User: The target is a DUF5348 domain-containing protein from Desulfovibrionaceae, possibly just one domain of it, and the binder is an antibody Fv.

Target sequence: MEYTEANIPVEIKHGEYLNFEDGSYLYWESNGEAKNVFLGSGFEPDTEIFPGNSWEFSKSGKQFRLTAKFEDALLVEKL

Starting heavy-chain and light-chain sequences: VH: QVKLVESGGGVVQPGRSLRLSCEASGFTYDSGQVHWVRQAPGKGLEWVAVINLVIGPKYYADSVKGRFTISRDNSKNTVFMQMDSLRAEDTAVYYCHRTGFREGKVFDYWGQGTLVTVSS VL: DIQMTQSPSTLSASVGDRVTITCRASQSISNKLAWYQQKAGKAPKLLIYKASTLHSGVPSRFSGSGSETDFTLTISSLQPDDVATYYCQQSDTFPLTFGQGTKVEIK

Predicted structure:
């Protein structure tokens, strides 16, 4: 249920999360149509990803890609 | 209509334990995060612990790691903080603080606080 | 740990004045910064999250700006109801950390 950067590439299911080296974390919640992605904050999601789509972000000088799967999974890749 | 109520504070000697409770009404603990935030008399706010209600991880301030444990009761709308090996510097008002995002809206709720006094 | 440094510690101003409080993070926290207001004897209340987004029900005289390491809370026209202590908090990286607070008083 808990992953680290060493597990990338990894698919994160609902209720699972990924810890980054800086102590922040990544998880998602479904809103029924898309995945609301959270990077550490308990407030608004950082992005909303519809199934089949991707979102890219930078953290600590590294680049990552998130892909929302049609099933209960968010794919995390390092670029 | 949403309300958080803390309980379990009191006066205890160093080395003893207390268990704080934070009971929610008007909503369920099914999303967001619950934090404990403390404030020593006349001082600023200090974050203490969190439980993420979606994914379950718990995090603690360094000053309380190994002594405090945050948890929740799945059959009730209650979050707990077990405080072991209490020290004088743990004396503070302890707030239950809930943050989250639901149905397109941010929510932020605080309880009234419960006082913990650790003295010999 | 990310240190959050607020300035000033205490601020006295007249009703109607523009008030500015700053918060500096010891490393980048992107926009993961919230501002809280705490009145004497009460629990804190969220004013602003994500650096600049006003929380529901907060008067429009409050605004936030900044990103990365330097953030500002502004009260455009100070009112008596704004006497309080203000705290910034970062939520980018555990442990979460508050600034030390800024007490705002009316002259």
């Amino acid at each position: 249920m808990e992953y680290t950067e060493a597990n990338i590439p990894v698919e994160i299911k609902h209720g699972e999360y990924l810890n980054f080296e800086d102590g922040s974390y990544l998880y998602w919640e479904s809103n029924g149509e898309a995945k609301n992605v959270f990077l550490g904050s308990g407030f608004e999601p950082d992005t909303e990803i519809f199934p089949g789509n991707s979102w890219e972000f930078s953290k600590s000088g590294k680049q990552f890609r998130l892909t929302a799967k049609f099933e209960d999974a968010l794919l995390v890749e390092k670029l | 209509q949403v309300k958080l109520v803390e309980s379990g504070g009191g006066v205890v000697q160093p080395g003893r334990s207390l268990r704080l409770s934070c009971e929610a009404s008007g909503f369920t603990y099914d999303s967001g995060q619950v934090h404990w935030v403390r404030q020593a008399p006349g001082k600023g706010l200090e974050w203490v612990a969190v439980i993420n209600l979606v994914i379950g991880p718990k995090y603690y301030a360094d000053s309380v790691k190994g002594r405090f444990t945050i948890s929740r009761d799945n059959s009730k709308n209650t979050v707990f903080m077990q405080m072991d090996s209490l020290r004088a510097e743990d004396t503070a008002v302890y707030y239950c603080h809930r943050t989250g995002f639901r149905e397109g809206k941010v929510f932020d709720y605080w309880g009234q606080g419960t006082l913990v006094t650790v003295s010999s | 740990d990310i240190q959050m440094t607020q300035s000033p510690s205490t601020l006295s101003a007249s009703v109607g004045d523009r008030v500015t409080i700053t918060c500096r993070a010891s490393q980048s926290i992107s926009n993961k910064l919230a501002w809280y207001q705490q009145k004497a004897g009460k629990a804190p209340k969220l004013l602003i999250y994500k650096a600049s987004t006003l929380h529901s029900g907060v008067p429009s005289r409050f605004s936030g700006s900044g990103s990365e390491t330097d953030f500002t809370l502004t009260i455009s026209s100070l009112q008596p109801d704004d006497v309080a202590t203000y705290y910034c908090q970062q939520s980018d990286t555990f442990p979460l950390t508050f600034g030390q607070g800024t007490k705002v008083e009316i002259k």

What is the site like?

Model: The target offers an aromatic patch of Y17, Y25 and Y27, a loop running from S41 through F43 to P45, and the acidic E29, E44, D46 and E48. Numbering is sequential along each chain, with no antibody scheme. All structures and outcomes here come from computation, and none is measured.

User: What do heavy-chain P57K and F101W do?

Model: P57, in CDR-H2, rests on target Y17 and Y25; F101, in CDR-H3, on target F38, E44 and P45. The pair is predicted to be harmless, without displacing the start as the running best. K57 gains a hydrogen bond to target N19 as heavy-chain Y59 loses one, and W101 leaves F38, so gains may offset losses.

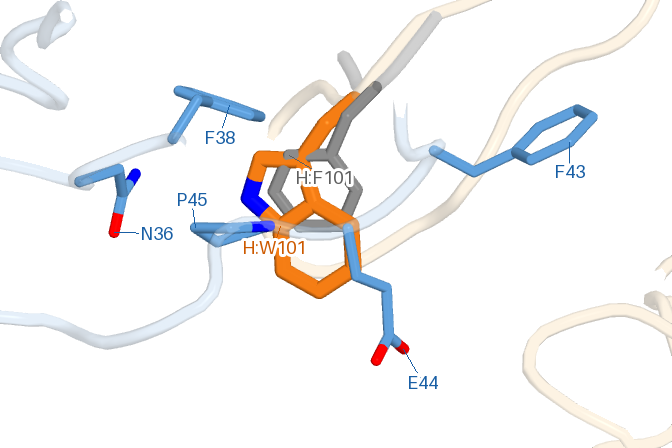
Heavy-chain F101W near target E44 and P45, with the old side chain gray, the new orange and target residues blue. These views use one predicted model apiece and draw its polar contacts as dashes; some don't hold up in repeat predictions, and the text doesn't count them.

User: And heavy-chain P57K with light-chain L96F?

Model: P57 starts on the same tyrosines, while L96, in CDR-L3, has no steady contact. This trial scores above the start and becomes the running best. K57 retains both tyrosines, F96 reaches target S41, and heavy-chain Q33 hydrogen-bonds to that serine's backbone. A snugger loop fit may explain it, though neither mutation is isolated.

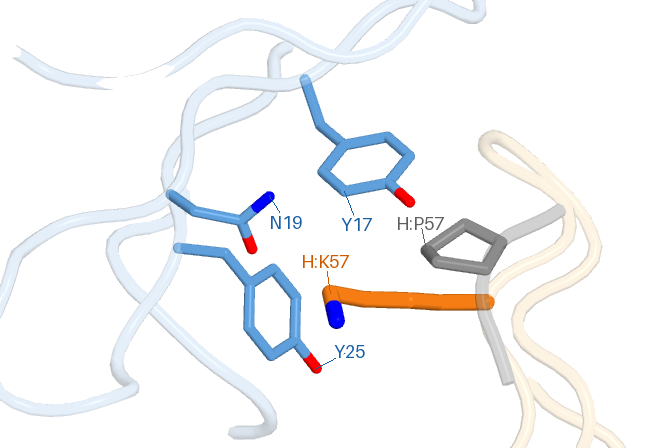
Heavy-chain P57K beside target Y17, N19 and Y25.

User: What about heavy-chain V106Y?

Model: V106, in CDR-H3, lies against target F43 and E44. The mutation is predicted to destabilize the complex and is dropped. Tyrosine holds F43 but loses E44. Despite new contacts nearby, its ring may be too bulky here.

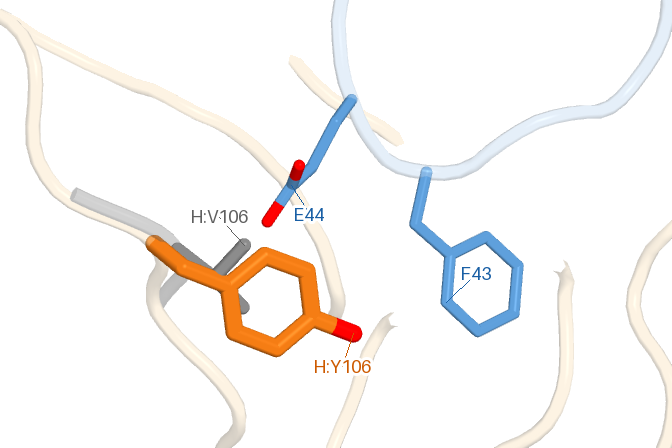
Heavy-chain V106Y with target F43 and E44.

User: How about heavy-chain S31D, F101Y and D108T?

Model: S31 grazes target E29, F101 covers E44 and P45, and D108 brushes F43. The trio is expected to be a weaker binder and is discarded. Y101 preserves its contacts and T108 has no steady partner, while D31 brings negative charge near E29, plausibly causing repulsion.

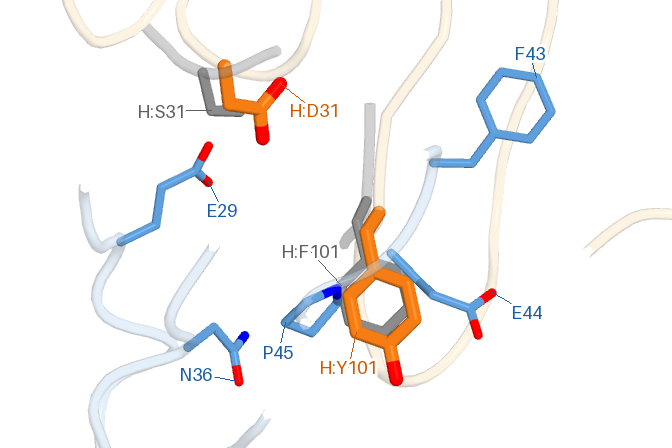
Heavy-chain F101Y and S31D near target E29, E44 and P45.

User: And heavy-chain S31R and I55V with light-chain Y49K?

Model: S31 skims target E29; I55, in CDR-H2, contacts G15 and the aromatic patch; framework Y49 meets E44. Predicted binding is essentially unchanged, so the running best stays. R31 forms no salt bridge, V55 loses Y25, and K49 shifts to F43. A new hydrogen bond from heavy-chain N52 to target Y25 may compensate.

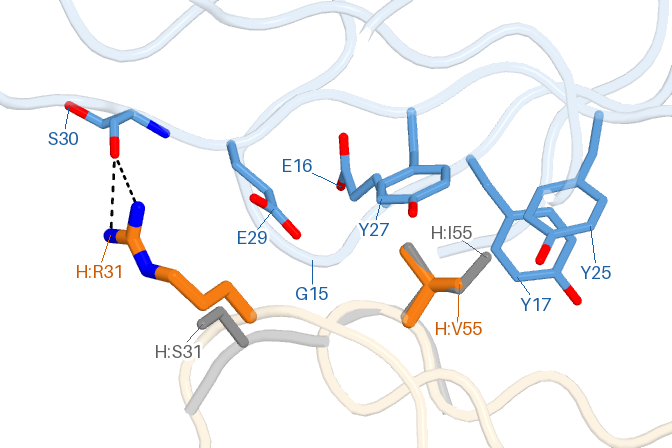
Heavy-chain I55V and S31R near target Y25, Y27 and E29.

User: What of heavy-chain F101Y with light-chain T53N?

Model: F101 sits on target E44 and P45; T53, in CDR-L2, has no lasting contact. This version is predicted to bind worse and is set aside. N53 also finds no partner, and Y101 loses E44. The added hydroxyl may fit poorly, though it is never tested alone.

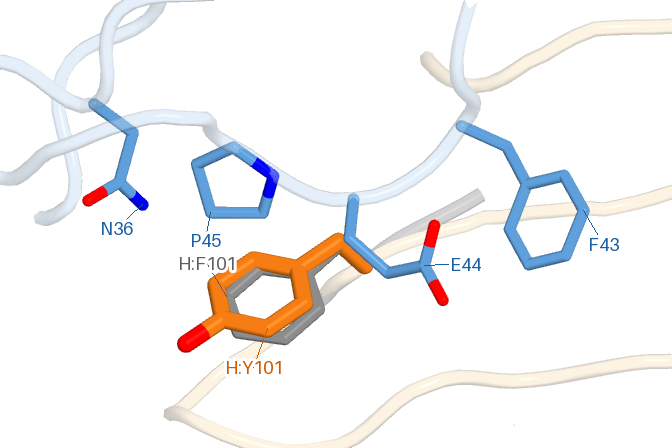
Heavy-chain F101Y beside target E44 and P45.

User: What does light-chain A34E do?

Model: A34, in CDR-L1, makes no steady target contact. The mutation is predicted to stabilize the complex and joins the running best. E34 reaches target F43, and light-chain K32 forms a salt bridge with target D46. The longer side chain probably fills space, although these contacts do not explain why its charge is tolerated.

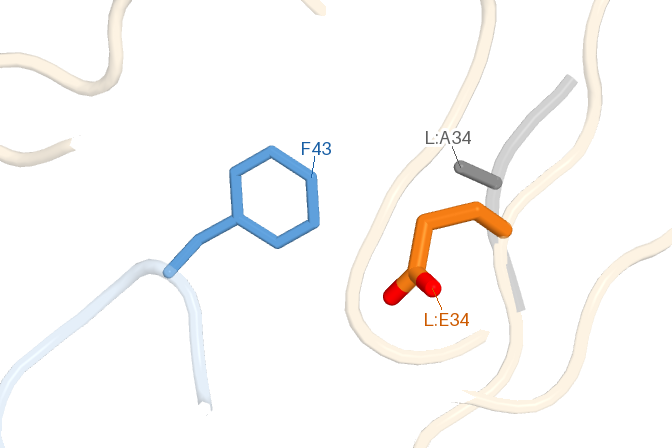
Light-chain A34E beside target F43.

User: And heavy-chain V106L?

Model: V106 touches target F43 and E44. Leucine scores level with the running best and is not adopted. It contacts only F43, while heavy-chain Q33 gains target G42 and F43, perhaps an even trade.

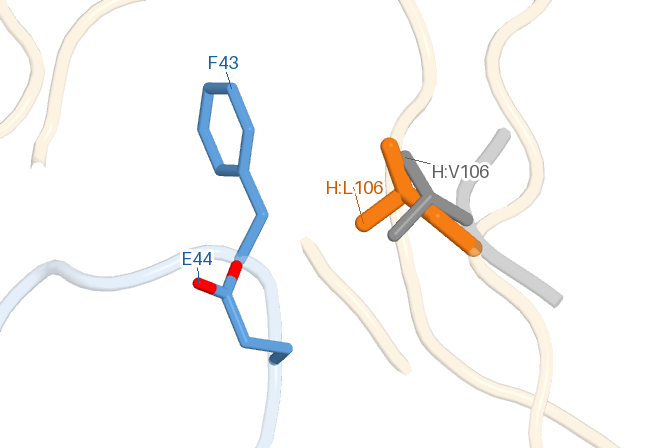
Heavy-chain V106L with target F43 and E44.

User: What if heavy-chain G104K accompanies V106L?

Model: G104, in CDR-H3, has no steady partner, and V106 again starts on target F43 and E44. The pair is expected to be a stronger binder, and both carry forward. L106 stays on F43, and K104 forms a salt bridge with target E48. Since leucine alone is neutral, that charge pairing is the likely benefit.

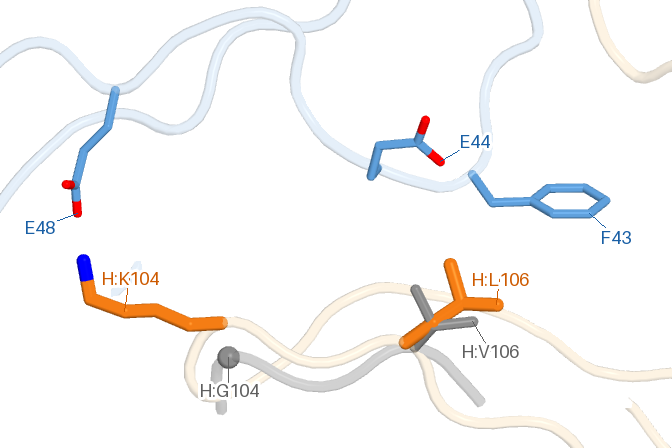
Heavy-chain V106L and G104K with target F43, E44 and E48.

User: How do heavy-chain Q33D and K57R fare?

Model: Q33, in CDR-H1, hydrogen-bonds to the backbone of target S41 and G42 and leans on F43; K57 lies on Y17 and Y25. They score far below the running best and are dropped. R57 keeps both tyrosines, but D33 merely grazes G42. Aspartate is shorter and lacks glutamine's amide donor, making it the likelier cause.

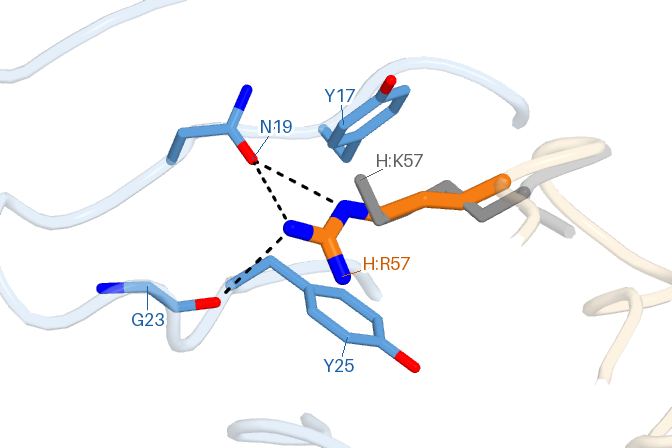
Heavy-chain K57R near target Y17 and Y25.

User: And heavy-chain F101W, E103D and F107L?

Model: Of these CDR-H3 residues, only F101 steadily touches the target, at E44 and P45. The set is predicted to be helpful and becomes the running best. W101 has the same partners, and D103 and L107 have none, so contacts leave the gain unexplained. A broader ring or altered loop shape might contribute.

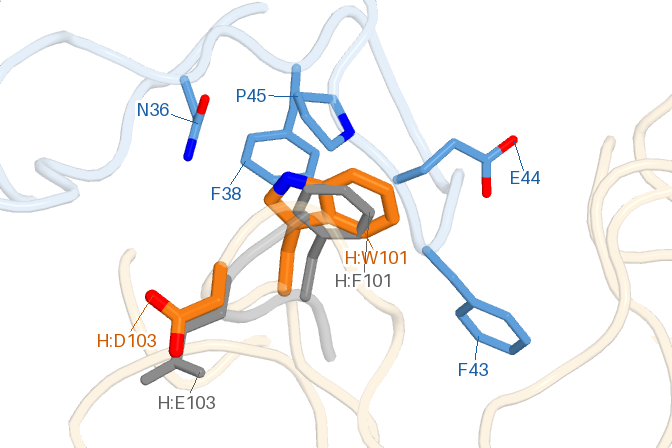
Heavy-chain F101W and E103D near target E44 and P45.

User: What about heavy-chain W101L and L106Y with light-chain T93K?

Model: W101 covers target E44 and P45, L106 meets F43, and T93, in CDR-L3, brushes S41. Predicted binding is much worse, and none is retained. L101 loses E44, Y106 swaps F43 for E44, and K93 still only brushes S41. Heavy-chain K104 also loses its salt bridge, suggesting that CDR-H3 shifts.

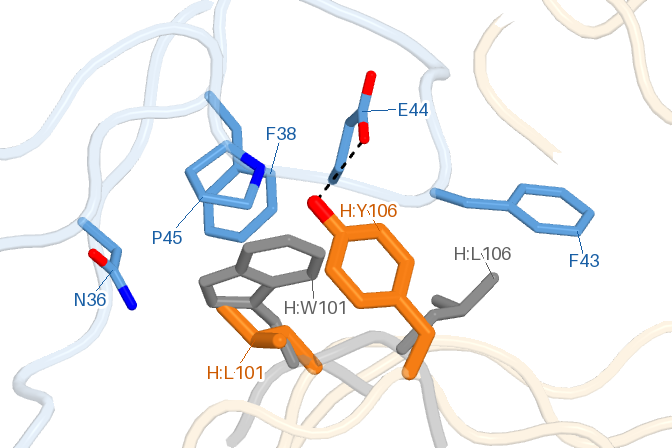
Heavy-chain W101L and L106Y near target F43, E44 and P45.

User: And heavy-chain I55T and K57P with light-chain T93V?

Model: I55 spans target G15 and the aromatic patch, K57 touches Y17 and Y25, and T93 skims S41. The combination is predicted to be very harmful and is discarded. V93 changes little, but T55 and P57 both lose Y25, and salt bridges to target E44 and E48 disappear. Thinner coverage of the patch may loosen the whole interface.

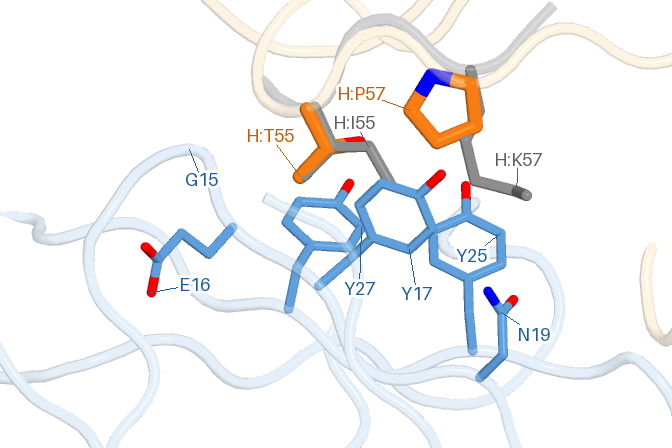
Heavy-chain I55T and K57P near target Y17, Y25 and Y27.

User: What does light-chain D92S do?

Model: D92, in CDR-L3, hydrogen-bonds through its backbone to target S41. Serine makes no clear predicted difference, so D92 stays. The bond survives, presumably because it needs no particular side chain.

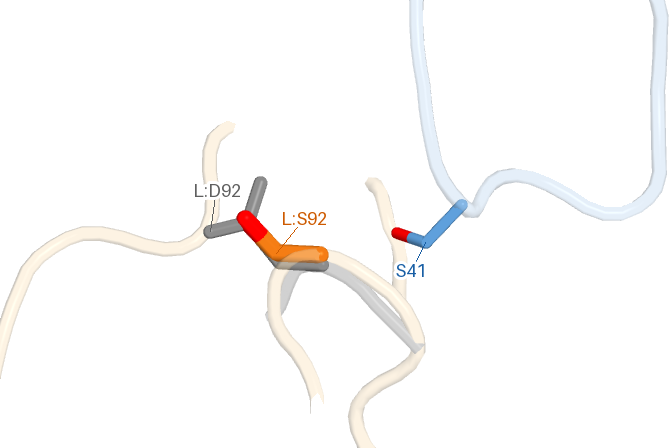
Light-chain D92S beside target S41.

User: How about heavy-chain I55T with light-chain S91V?

Model: I55 covers target G15 and the tyrosines; S91, in CDR-L3, makes a backbone hydrogen bond to S41 and touches F43. Together they score far below the running best, which stands. T55 loses G15 and Y25, while V91 keeps F43 but bonds to G42 instead. Light-chain E34 now lies near target E44, so repulsion may compound poorer packing.

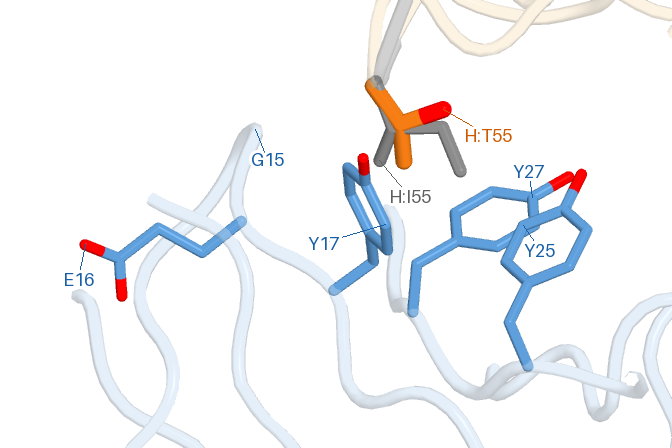
Heavy-chain I55T near target G15, Y17, Y25 and Y27.

User: And heavy-chain W101K with light-chain F96H?

Model: W101 rests on target E44 and P45, and F96 on S41 and F43. The pair is predicted to bind worse and is left out. K101 forms a salt bridge with E44 as light-chain K32 loses its own, and H96 hydrogen-bonds to S41. These polar gains may not repay the lost hydrophobic surface.

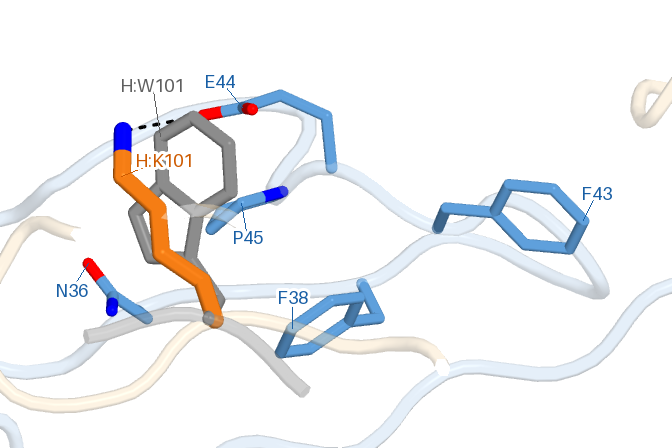
Heavy-chain W101K beside target E44 and P45.

User: What of heavy-chain G32N with light-chain S91R and F96M?

Model: G32, in CDR-H1, hydrogen-bonds through its backbone to target E29; S91 and F96 both contact S41 and F43. The trio is expected to be a much weaker binder and is dropped. N32 loses that bond, M96 loses F43, and R91 takes over the E44 salt bridge from light-chain K32. Crowding at formerly small residues could contribute.

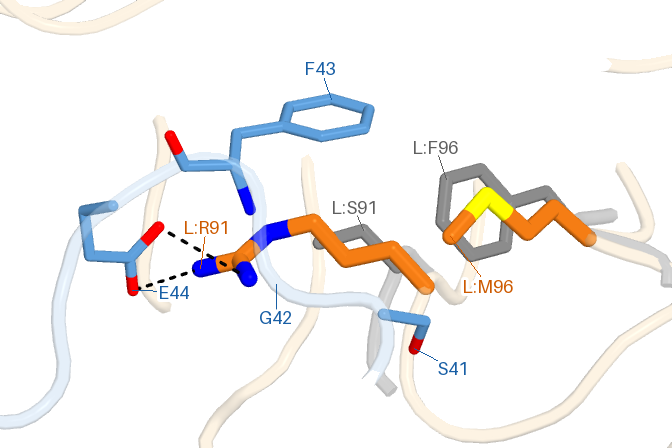
Light-chain S91R and F96M with target S41, F43 and E44.

User: And light-chain K50P with F96I?

Model: K50, in CDR-L2, lies against target E44, and F96 against S41 and F43. They are predicted to destabilize the complex, so neither is kept. P50 hardly reaches E44, and I96 loses S41, probably leaving the loop less enclosed.

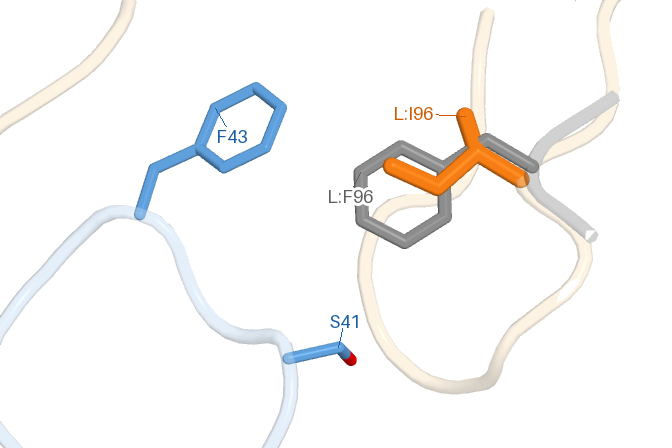
Light-chain F96I with target S41 and F43.

User: Which design is best overall?

Model: The one carrying heavy-chain P57K, F101W, E103D, G104K, V106L and F107L with light-chain A34E and L96F. It is predicted to bind far better than the start, with a confidently modelled interface.

Final sequences: VH: QVKLVESGGGVVQPGRSLRLSCEASGFTYDSGQVHWVRQAPGKGLEWVAVINLVIGKKYYADSVKGRFTISRDNSKNTVFMQMDSLRAEDTAVYYCHRTGWRDKKLLDYWGQGTLVTVSS VL: DIQMTQSPSTLSASVGDRVTITCRASQSISNKLEWYQQKAGKAPKLLIYKASTLHSGVPSRFSGSGSETDFTLTISSLQPDDVATYYCQQSDTFPFTFGQGTKVEIK

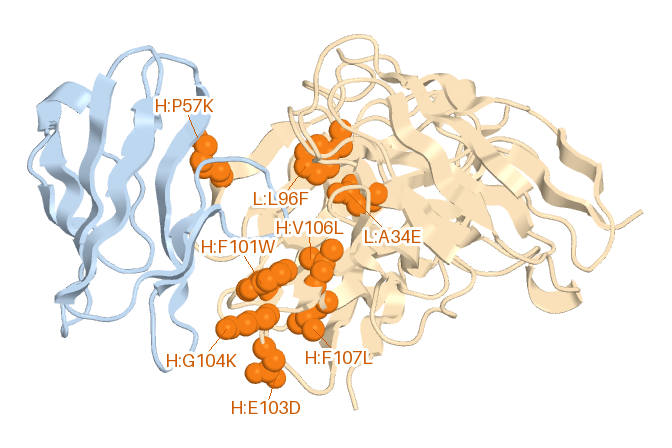
The final complex, with the target pale blue, the binder pale orange and side chains differing from the start as orange spheres.

User: What does this target want from a binder?

Model: The predictions favor enclosing the target's S41 to P45 loop: an amide at heavy-chain 33 for its backbone, a moderate aliphatic residue at heavy-chain 106, a long side chain at light-chain 34, and hydrophobic rings at heavy-chain 101 and light-chain 96. For the target's aromatic patch, they favor hydrophobic heavy-chain I55 alongside the long K57. Heavy-chain K104 and light-chain K32 supply positive charge for target E48 and E44.

They disfavor tyrosine at heavy-chain 106. Less certainly, because these mutations come in groups, they argue against acids at heavy-chain 31 and 33, threonine at heavy-chain 55, enlarging heavy-chain G32 or light-chain S91, and trading hydrophobic rings for polar contacts.